# A nanobody against a Kocuria N-acetyltransferase

Our target is an N-acetyltransferase from Kocuria, possibly a single domain of it: MTQNPEISLQHNAERNAIELFDGDQKIGEVDYLEAHTPDGAAAWNMVHTGVRPQHRNRGLASQLVRFAMETAREHDRKVIPSCPYIQVWLRKNPDYQDLTS

Our starting binder is this nanobody: QVQLVESGGGLVQPGGSLRLSCAASGFTVKSANVAWFRQAPGKEREGVSWLFRSPRFKTYVDSVKDRFTISRHNANNTVYLQMNMLKPEDTAIYYCAAREGPHFRVSASSYSYWGQGTQVTVSS

Predicted starting complex, target first:
């Protein structure tokens, strides 16, 4: 039986987004704005998280957010979790709370 | 010339542990995306665990989550799969695979370099 072969994740720095694809079709994203924390550290204000309804699998959205958090860390960015999904996600994933102010 | 060589497979009782090794040559594991796949008799090859180089990101298929751990040891150019709480359903040939590139990919068809495989058998 052929598995769905083509889930991928990428950082699109030009669009300020972390993107989730199924093959060539974008099926989800985390969108951010460049920002600073109150004490002046560079940050990504993560304002939107979405996965298309046909592809809503709680595992995919969670992996998308975790990839976004690791990408922010790689770029030496704190995270401002303006998106409600990410606020909930961070409560379930305390290893990433060091990224927030 | 890229090579991946798996080792560490064997016969183990249910509930036991094994550590698989994937020794790389011809590239550095630091600069590559590495994954473990497995194939049981009569089944399609399925992804088990993935390790992406940048950003650091690792993930697992749901059936092995919290039992398996993938890790990279750059000093010996080796990737490991620690397998705990093994079940008969984990019986398969395990393959190490690698790809170079800036994107995270799940599908086996996205991986360019493959080892020969190592047999894991979980049986009482």
């Amino acid at each position: 039986m052929t598995q769905n072969p083509e889930i991928s994740l990428q950082h699109n720095a030009e669009r300020n987004a972390i993107e989730l694809f199924d093959g060539d079709q974008k099926i989800g994203e985390v969108d951010y704005l460049e920002a600073h924390t109150p004490d002046g550290a560079a940050a990504w204000n993560m304002v939107h998280t979405g996965v298309r309804p046909q592809h809503r699998n709680r595992g995919l959205a969670s992996q998308l957010v975790r990839f976004a958090m690791e990408t922010a860390r790689e770029h030496d960015r704190k995270v401002i979790p303006s998106c409600p999904y990410i606020q909930v996600w961070l409560r379930k994933n305390p290893d990433y709370q060091d990224l927030t102010s | 010339q890229v090579q991946l060589v798996e080792s560490g497979g064997g016969l183990v009782q249910p509930g036991g542990s094994l550590r698989l090794s994937c020794a790389a040559s011809g590239f550095t594991v630091k600069s590559a995306n590495v994954a473990w796949f497995r194939q049981a008799p009569g089944k399609e090859r399925e992804g088990v665990s993935w390790l992406f180089r940048s950003p650091r990101f690792k993930t697992y298929v749901d059936s092995v989550k919290d039992r398996f751990t993938i890790s990279r040891h750059n000093a010996n150019n080796t990737v490991y799969l620690q397998m705990n709480m093994l079940k008969p359903e984990d019986t398969a040939i395990y393959y190490c695979a690698a790809r170079e590139g800036p994107h995270f990919r799940v599908s086996a068809s996205s991986y360019s370099y493959w080892g020969q495989g190592t047999q894991v058998t979980v049986s009482s």

We number sequentially along each chain, without an antibody numbering scheme. Every structure and effect you will hear about comes from computational prediction, judged at the binding interface, and none is measured.

The site joins two parts of the target. One is a helix carrying Gln63, Arg66, Phe67, Glu70, Thr71 and Glu74, which faces the binder's CDR2. The other is the N-terminal tail and the strand from Ile7 to Gln10, which runs alongside the binder's CDR3. We compare each variant with the reference, meaning the best design so far.

## CDR2 and the target's helix

Here is the call for Phe57Met in the binder: predicted binding is sharply down. In the reference, Phe57 rests against the target's Leu9, Arg66 and Phe67, bridging strand and helix. With methionine, the model finds no binding arrangement it can trust. Methionine is also hydrophobic, so the likely loss is the broad, rigid face of the ring.

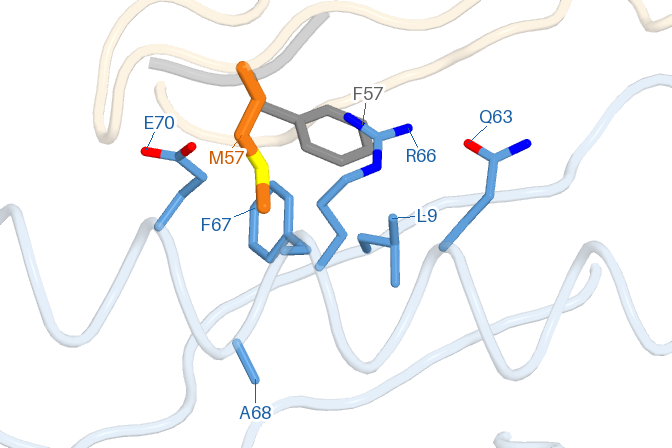
Phe57Met on the reference pose near the target's Leu9, Arg66 and Phe67, with the old side chain gray, the new one orange and target residues blue. In every panel, a dashed line is a polar contact in that particular model; the description keeps to bonds found in a majority of the models.

The sequence containing Lys58Tyr is predicted to bind the target more tightly. Both residues hydrogen-bond to the target's Arg66 through their backbone, while the binder's Phe104 and Val106 gain contact with the target's Met1. Removing a positive charge near an arginine may help, although that is an inference. This variant becomes the reference.

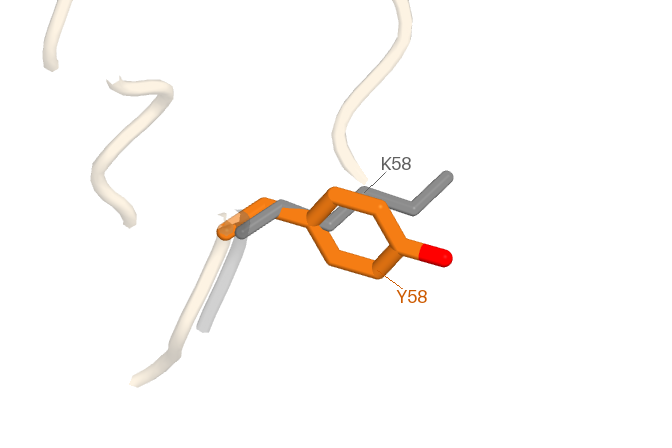
Close-up of Lys58Tyr, with no target residue near enough to be drawn.

Now we make the change Ser54His + Tyr58Ala + Thr59Lys, and the modelled hold on the target is far looser. In the reference, Ser54 hydrogen-bonds to the target's Glu74, while Thr59 hydrogen-bonds to Gln63 and touches Met1. The variant has no dependable placement. Two small hydroxyl side chains become bulkier ones, and the lysine may bring positive charge near Arg66, but we cannot single out a culprit.

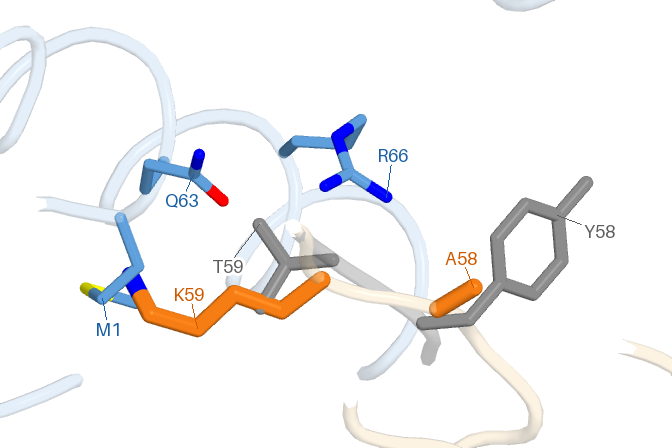
Thr59Lys and Tyr58Ala on the reference pose, with the target's Met1, Gln63 and Arg66.

## Where helix and strand meet

Per the model, Phe104Asp probably impairs recognition of the target severely. The binder's Phe104 pairs its backbone with the target's Leu9 and lays its ring against Met1, Leu9 and Phe67. With aspartate, no convincing complex emerges. Burying a carboxylate among those nonpolar side chains would mean stripping away its water with little in return.

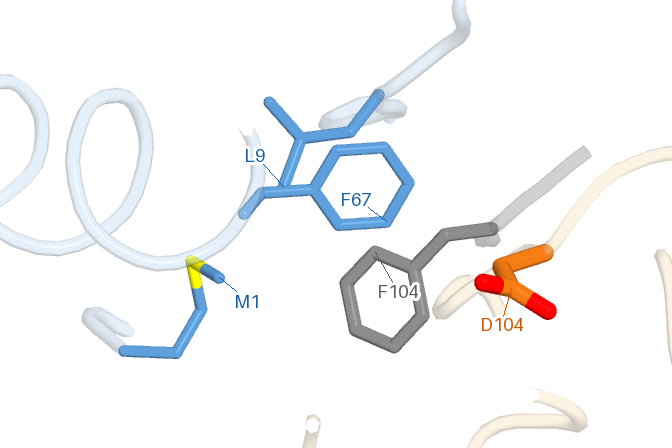
Phe104Asp on the reference pose, with the target's Met1, Leu9 and Phe67.

The Phe57Ile variant is expected to lose a great deal of affinity. The ring that lies against the target's Leu9, Arg66 and Phe67 gives way to a shorter, branched side chain, and the docking becomes uncertain. As with methionine, being hydrophobic seems insufficient without the right reach and shape.

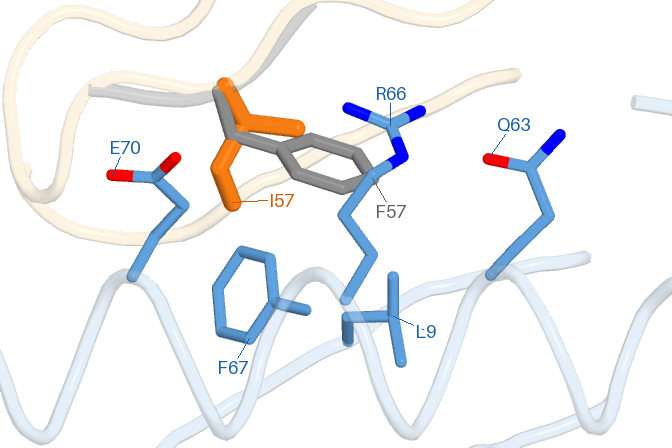
Phe57Ile on the reference pose, with the target's Leu9, Arg66 and Phe67.

If the binder undergoes Phe52Tyr + Phe57Ser + Phe104Thr, its complex is predicted to form far less readily. All three phenylalanines touch the target's Phe67 in the reference, and the variant cannot be placed reliably. Trading two rings for small polar side chains plausibly dismantles that cluster. We learn nothing separate about the tyrosine at position 52.

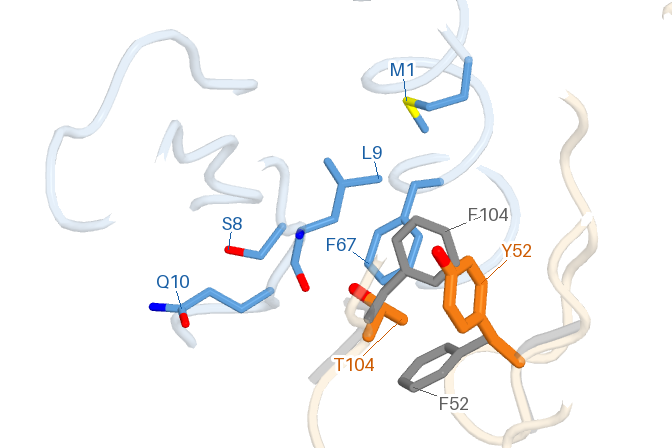
Phe104Thr and Phe52Tyr on the reference pose, with the target's Met1, Leu9 and Phe67.

For Arg105Pro, the call is that modelled binding falls steeply. The binder's Arg105 lies against the target's Ser8 and hydrogen-bonds to it, between Phe104 and Val106, which pair with the target's strand in the starting design. The proline variant yields no trustworthy complex. Proline removes the long polar side chain and restricts the backbone, and either could upset that pairing.

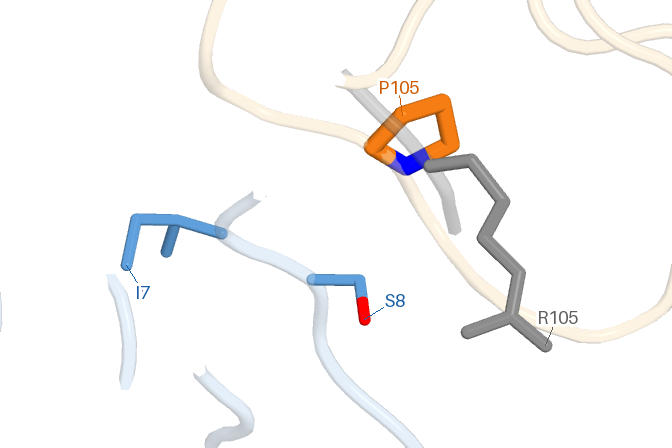
Arg105Pro beside the target's Ile7 and Ser8.

The sequence containing Phe57Val + Tyr58Arg + Thr59Gln is predicted to bind much more loosely. This stretch of the reference contacts the target's Met1, Leu9, Gln63, Arg66 and Phe67, and the model cannot settle on a position for the variant. Losing the ring at 57 could be enough, given the single mutations there, so the other two changes remain unjudged.

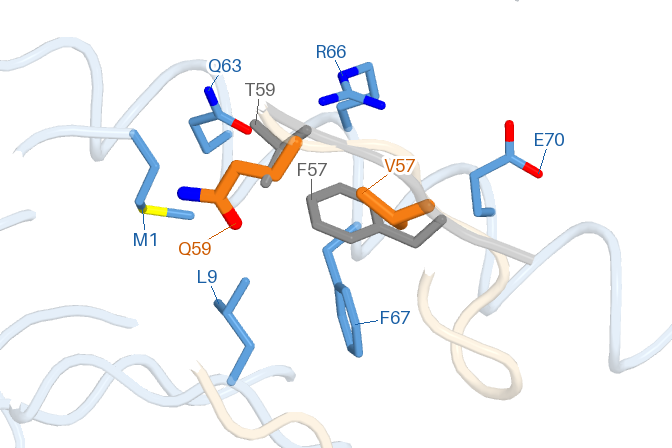
Phe57Val and Thr59Gln on the reference pose, with the target's Leu9, Gln63, Arg66 and Phe67.

Next the change is Tyr58Phe + His103Tyr + Arg105Tyr, and the computed hold is far weaker. In the reference, His103 hydrogen-bonds to the target's Gln10 and Arg105 to Ser8. The variant has no reliable docking arrangement. Two tyrosines may be awkward along this polar side of the strand, but the mutations arrive together and we cannot divide the blame.

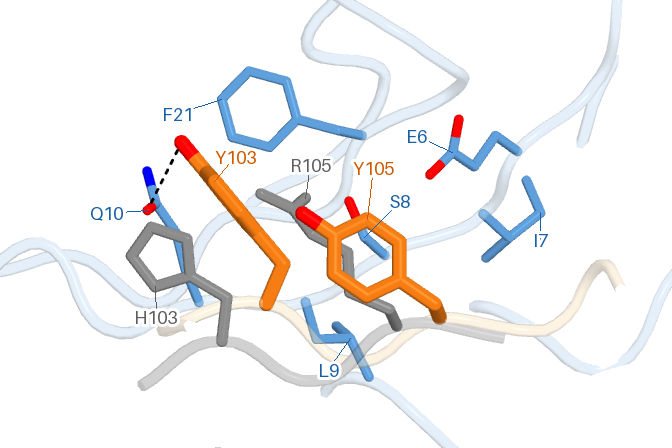
His103Tyr and Arg105Tyr along the target's strand, including Ser8, Leu9 and Gln10.

## Around Arg66, Gln10 and Glu74

Per the model, Tyr58Thr probably enhances recognition of the target. The backbone hydrogen bond to the target's Arg66 persists, so the contacts do not explain the gain. Evidently the ring is dispensable here, and threonine's liking for an extended backbone might help. We carry Thr58 forward in the new reference.

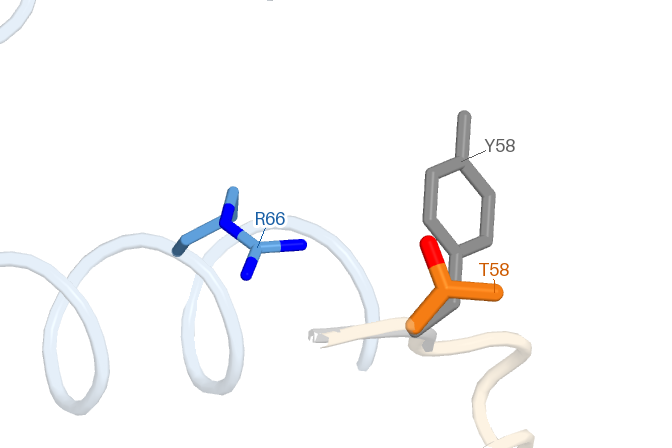
Tyr58Thr beside the target's Arg66.

The His103Ser variant is expected to gain affinity. Histidine leans on the target's Gln10, whereas serine only grazes Leu9 and Gln10. The gain comes with less contact, so perhaps a small side chain lets CDR3 settle more comfortably against the strand. Ser103 joins Thr58 in the reference.

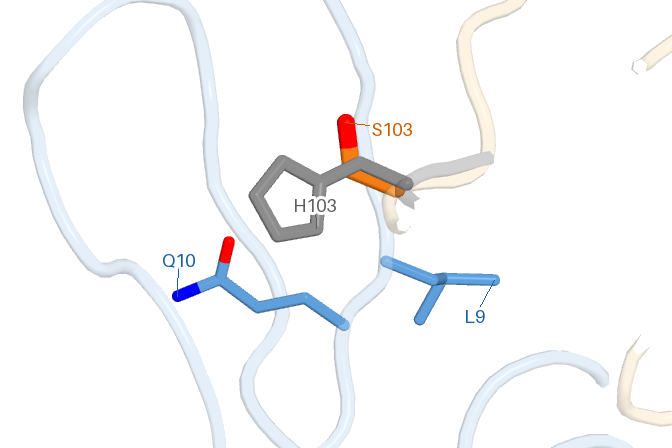
His103Ser beside the target's Leu9 and Gln10.

If the binder undergoes Pro55Leu, its complex is predicted to form less readily. Proline sits against the target's Phe67, Glu70 and Thr71; leucine keeps Phe67 and Glu70 but trades Thr71 for Glu74. The binder's Arg56 now touches Glu70 and Arg73, bringing two positive charges together, and Val106 loses its backbone hydrogen bond to Ile7. Those shifts may outweigh what the larger side chain offers, and the reference keeps proline.

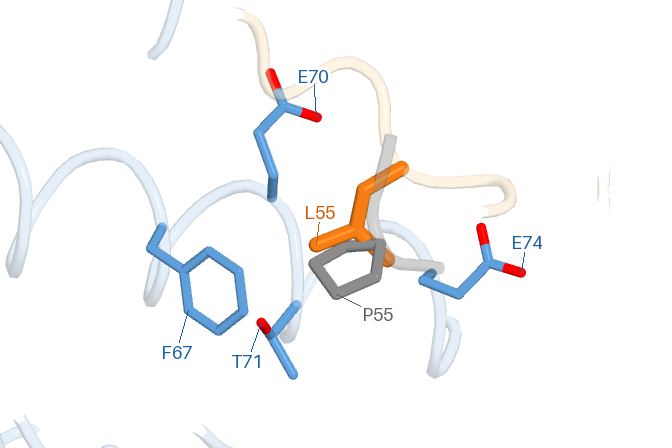
Pro55Leu against the target's Phe67, Glu70, Thr71 and Glu74.

## Across the three binding loops

The call for Phe104Gly is that predicted binding is far down. Phe104 pairs with the backbone of the target's Leu9 and presses on Leu9 and Phe67. With glycine, the binder adopts a different pose, in which Gly104 makes a backbone hydrogen bond to the target's His48. Since removing the side chain hurts, as adding a charge does, the ring itself probably anchors CDR3.

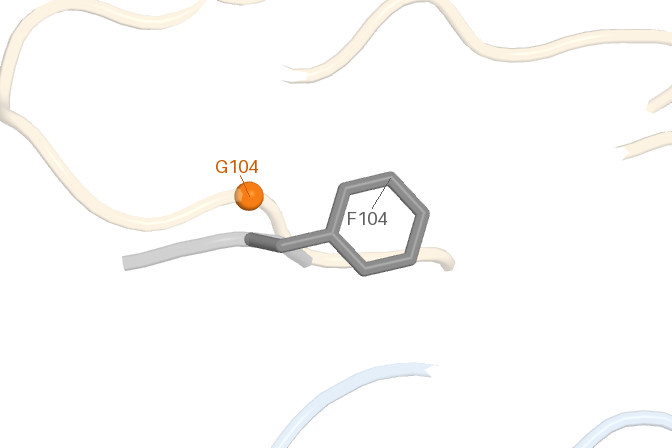
Phe104Gly with the old binder laid onto the new pose and no target residue near enough to be drawn.

The sequence containing Asn33Thr is predicted to bind far more loosely. Neither residue at this CDR1 position makes a lasting contact with the target, so the contacts leave the result unexplained. Asn33 might support the shape of the neighbouring loops.

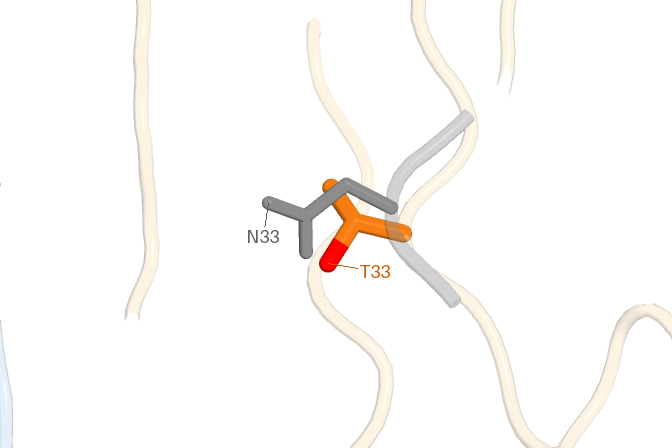
Close-up of Asn33Thr, with no target residue near enough to be drawn.

We change Phe57 to histidine, and with Phe57His the modelled hold is much looser. The contacts with the target's Leu9, Arg66 and Phe67 give way to an uncertain placement. Histidine is flat and aromatic, but smaller and more polar than phenylalanine. Taken with methionine and isoleucine, this suggests the site wants a side chain that is large, flat and nonpolar all at once.

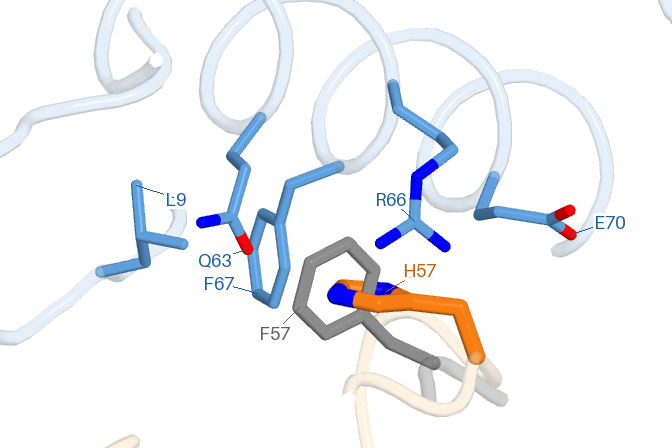
Phe57His on the reference pose, with the target's Leu9, Arg66 and Phe67.

Per the model, Ser54Arg + Pro55Leu + Arg99Asp probably enhances recognition of the target. Arg54 lies against the target's Glu74, replacing serine's hydrogen bond, and their opposite charges may suit each other. Leu55 covers Phe67, Glu70, Thr71 and Glu74, and the binder's Trp50 picks up Thr2. Position 99 has no lasting target contact before or after.

Once again Arg56 approaches the target's Arg73, and Val106 loses its bond to Ile7, this time with its packing there too. Those features therefore do not rule out a gain. Pro55Leu alone is unfavorable, so its companions evidently matter, though we cannot credit either one separately. All three mutations go into the reference.

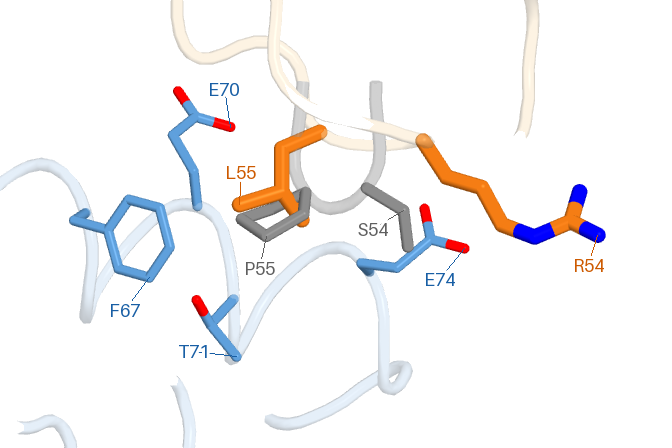
Pro55Leu and Ser54Arg against the target's Phe67, Glu70, Thr71 and Glu74.

## The whole interface

That variant is the best overall. It differs from the start by Ser54Arg + Pro55Leu + Lys58Thr + Arg99Asp + His103Ser, and it is predicted to bind far better, with a confidently modelled interface.

Here is its sequence: QVQLVESGGGLVQPGGSLRLSCAASGFTVKSANVAWFRQAPGKEREGVSWLFRRLRFTTYVDSVKDRFTISRHNANNTVYLQMNMLKPEDTAIYYCAADEGPSFRVSASSYSYWGQGTQVTVSS

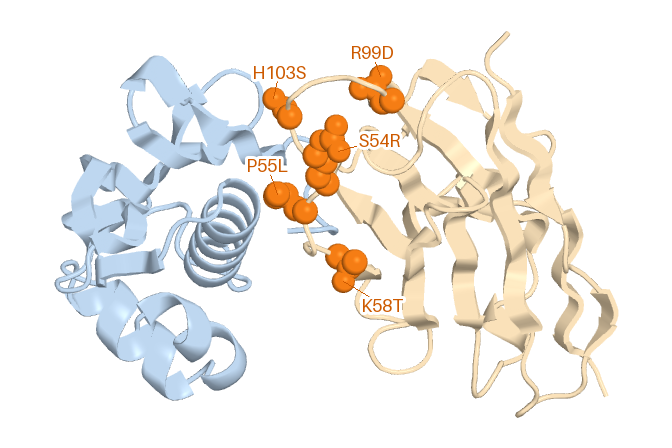
The final complex, with the target pale blue, the binder pale orange and side chains that differ from the start as orange spheres.

So what does this target want? The predictions favor a nonpolar cluster around its Phe67 and Leu9, carried by the binder's Phe57 and Phe104. Every replacement tried at either position fares far worse. Phe52 also touches Phe67, although it is never tested alone.

Along the target's strand, the predictions favor backbone pairing between position 104 and Leu9, a small serine at 103, which hydrogen-bonds to Gln10 in the final model, and arginine retained at 105 against Ser8. Along the helix, they favor threonine over tyrosine or lysine at 58, whose backbone bonds to Arg66. Thr59 stays beside it, also bonding to Arg66 in the final model. Near Glu74, Arg54 and Leu55 are favored as a set with Asp99.

The predictions argue against smaller, nonaromatic or polar replacements for the two central rings, against proline at 105, and against Leu55 on its own. They also favor keeping Asn33, a reminder that a residue with no steady target contact can still matter.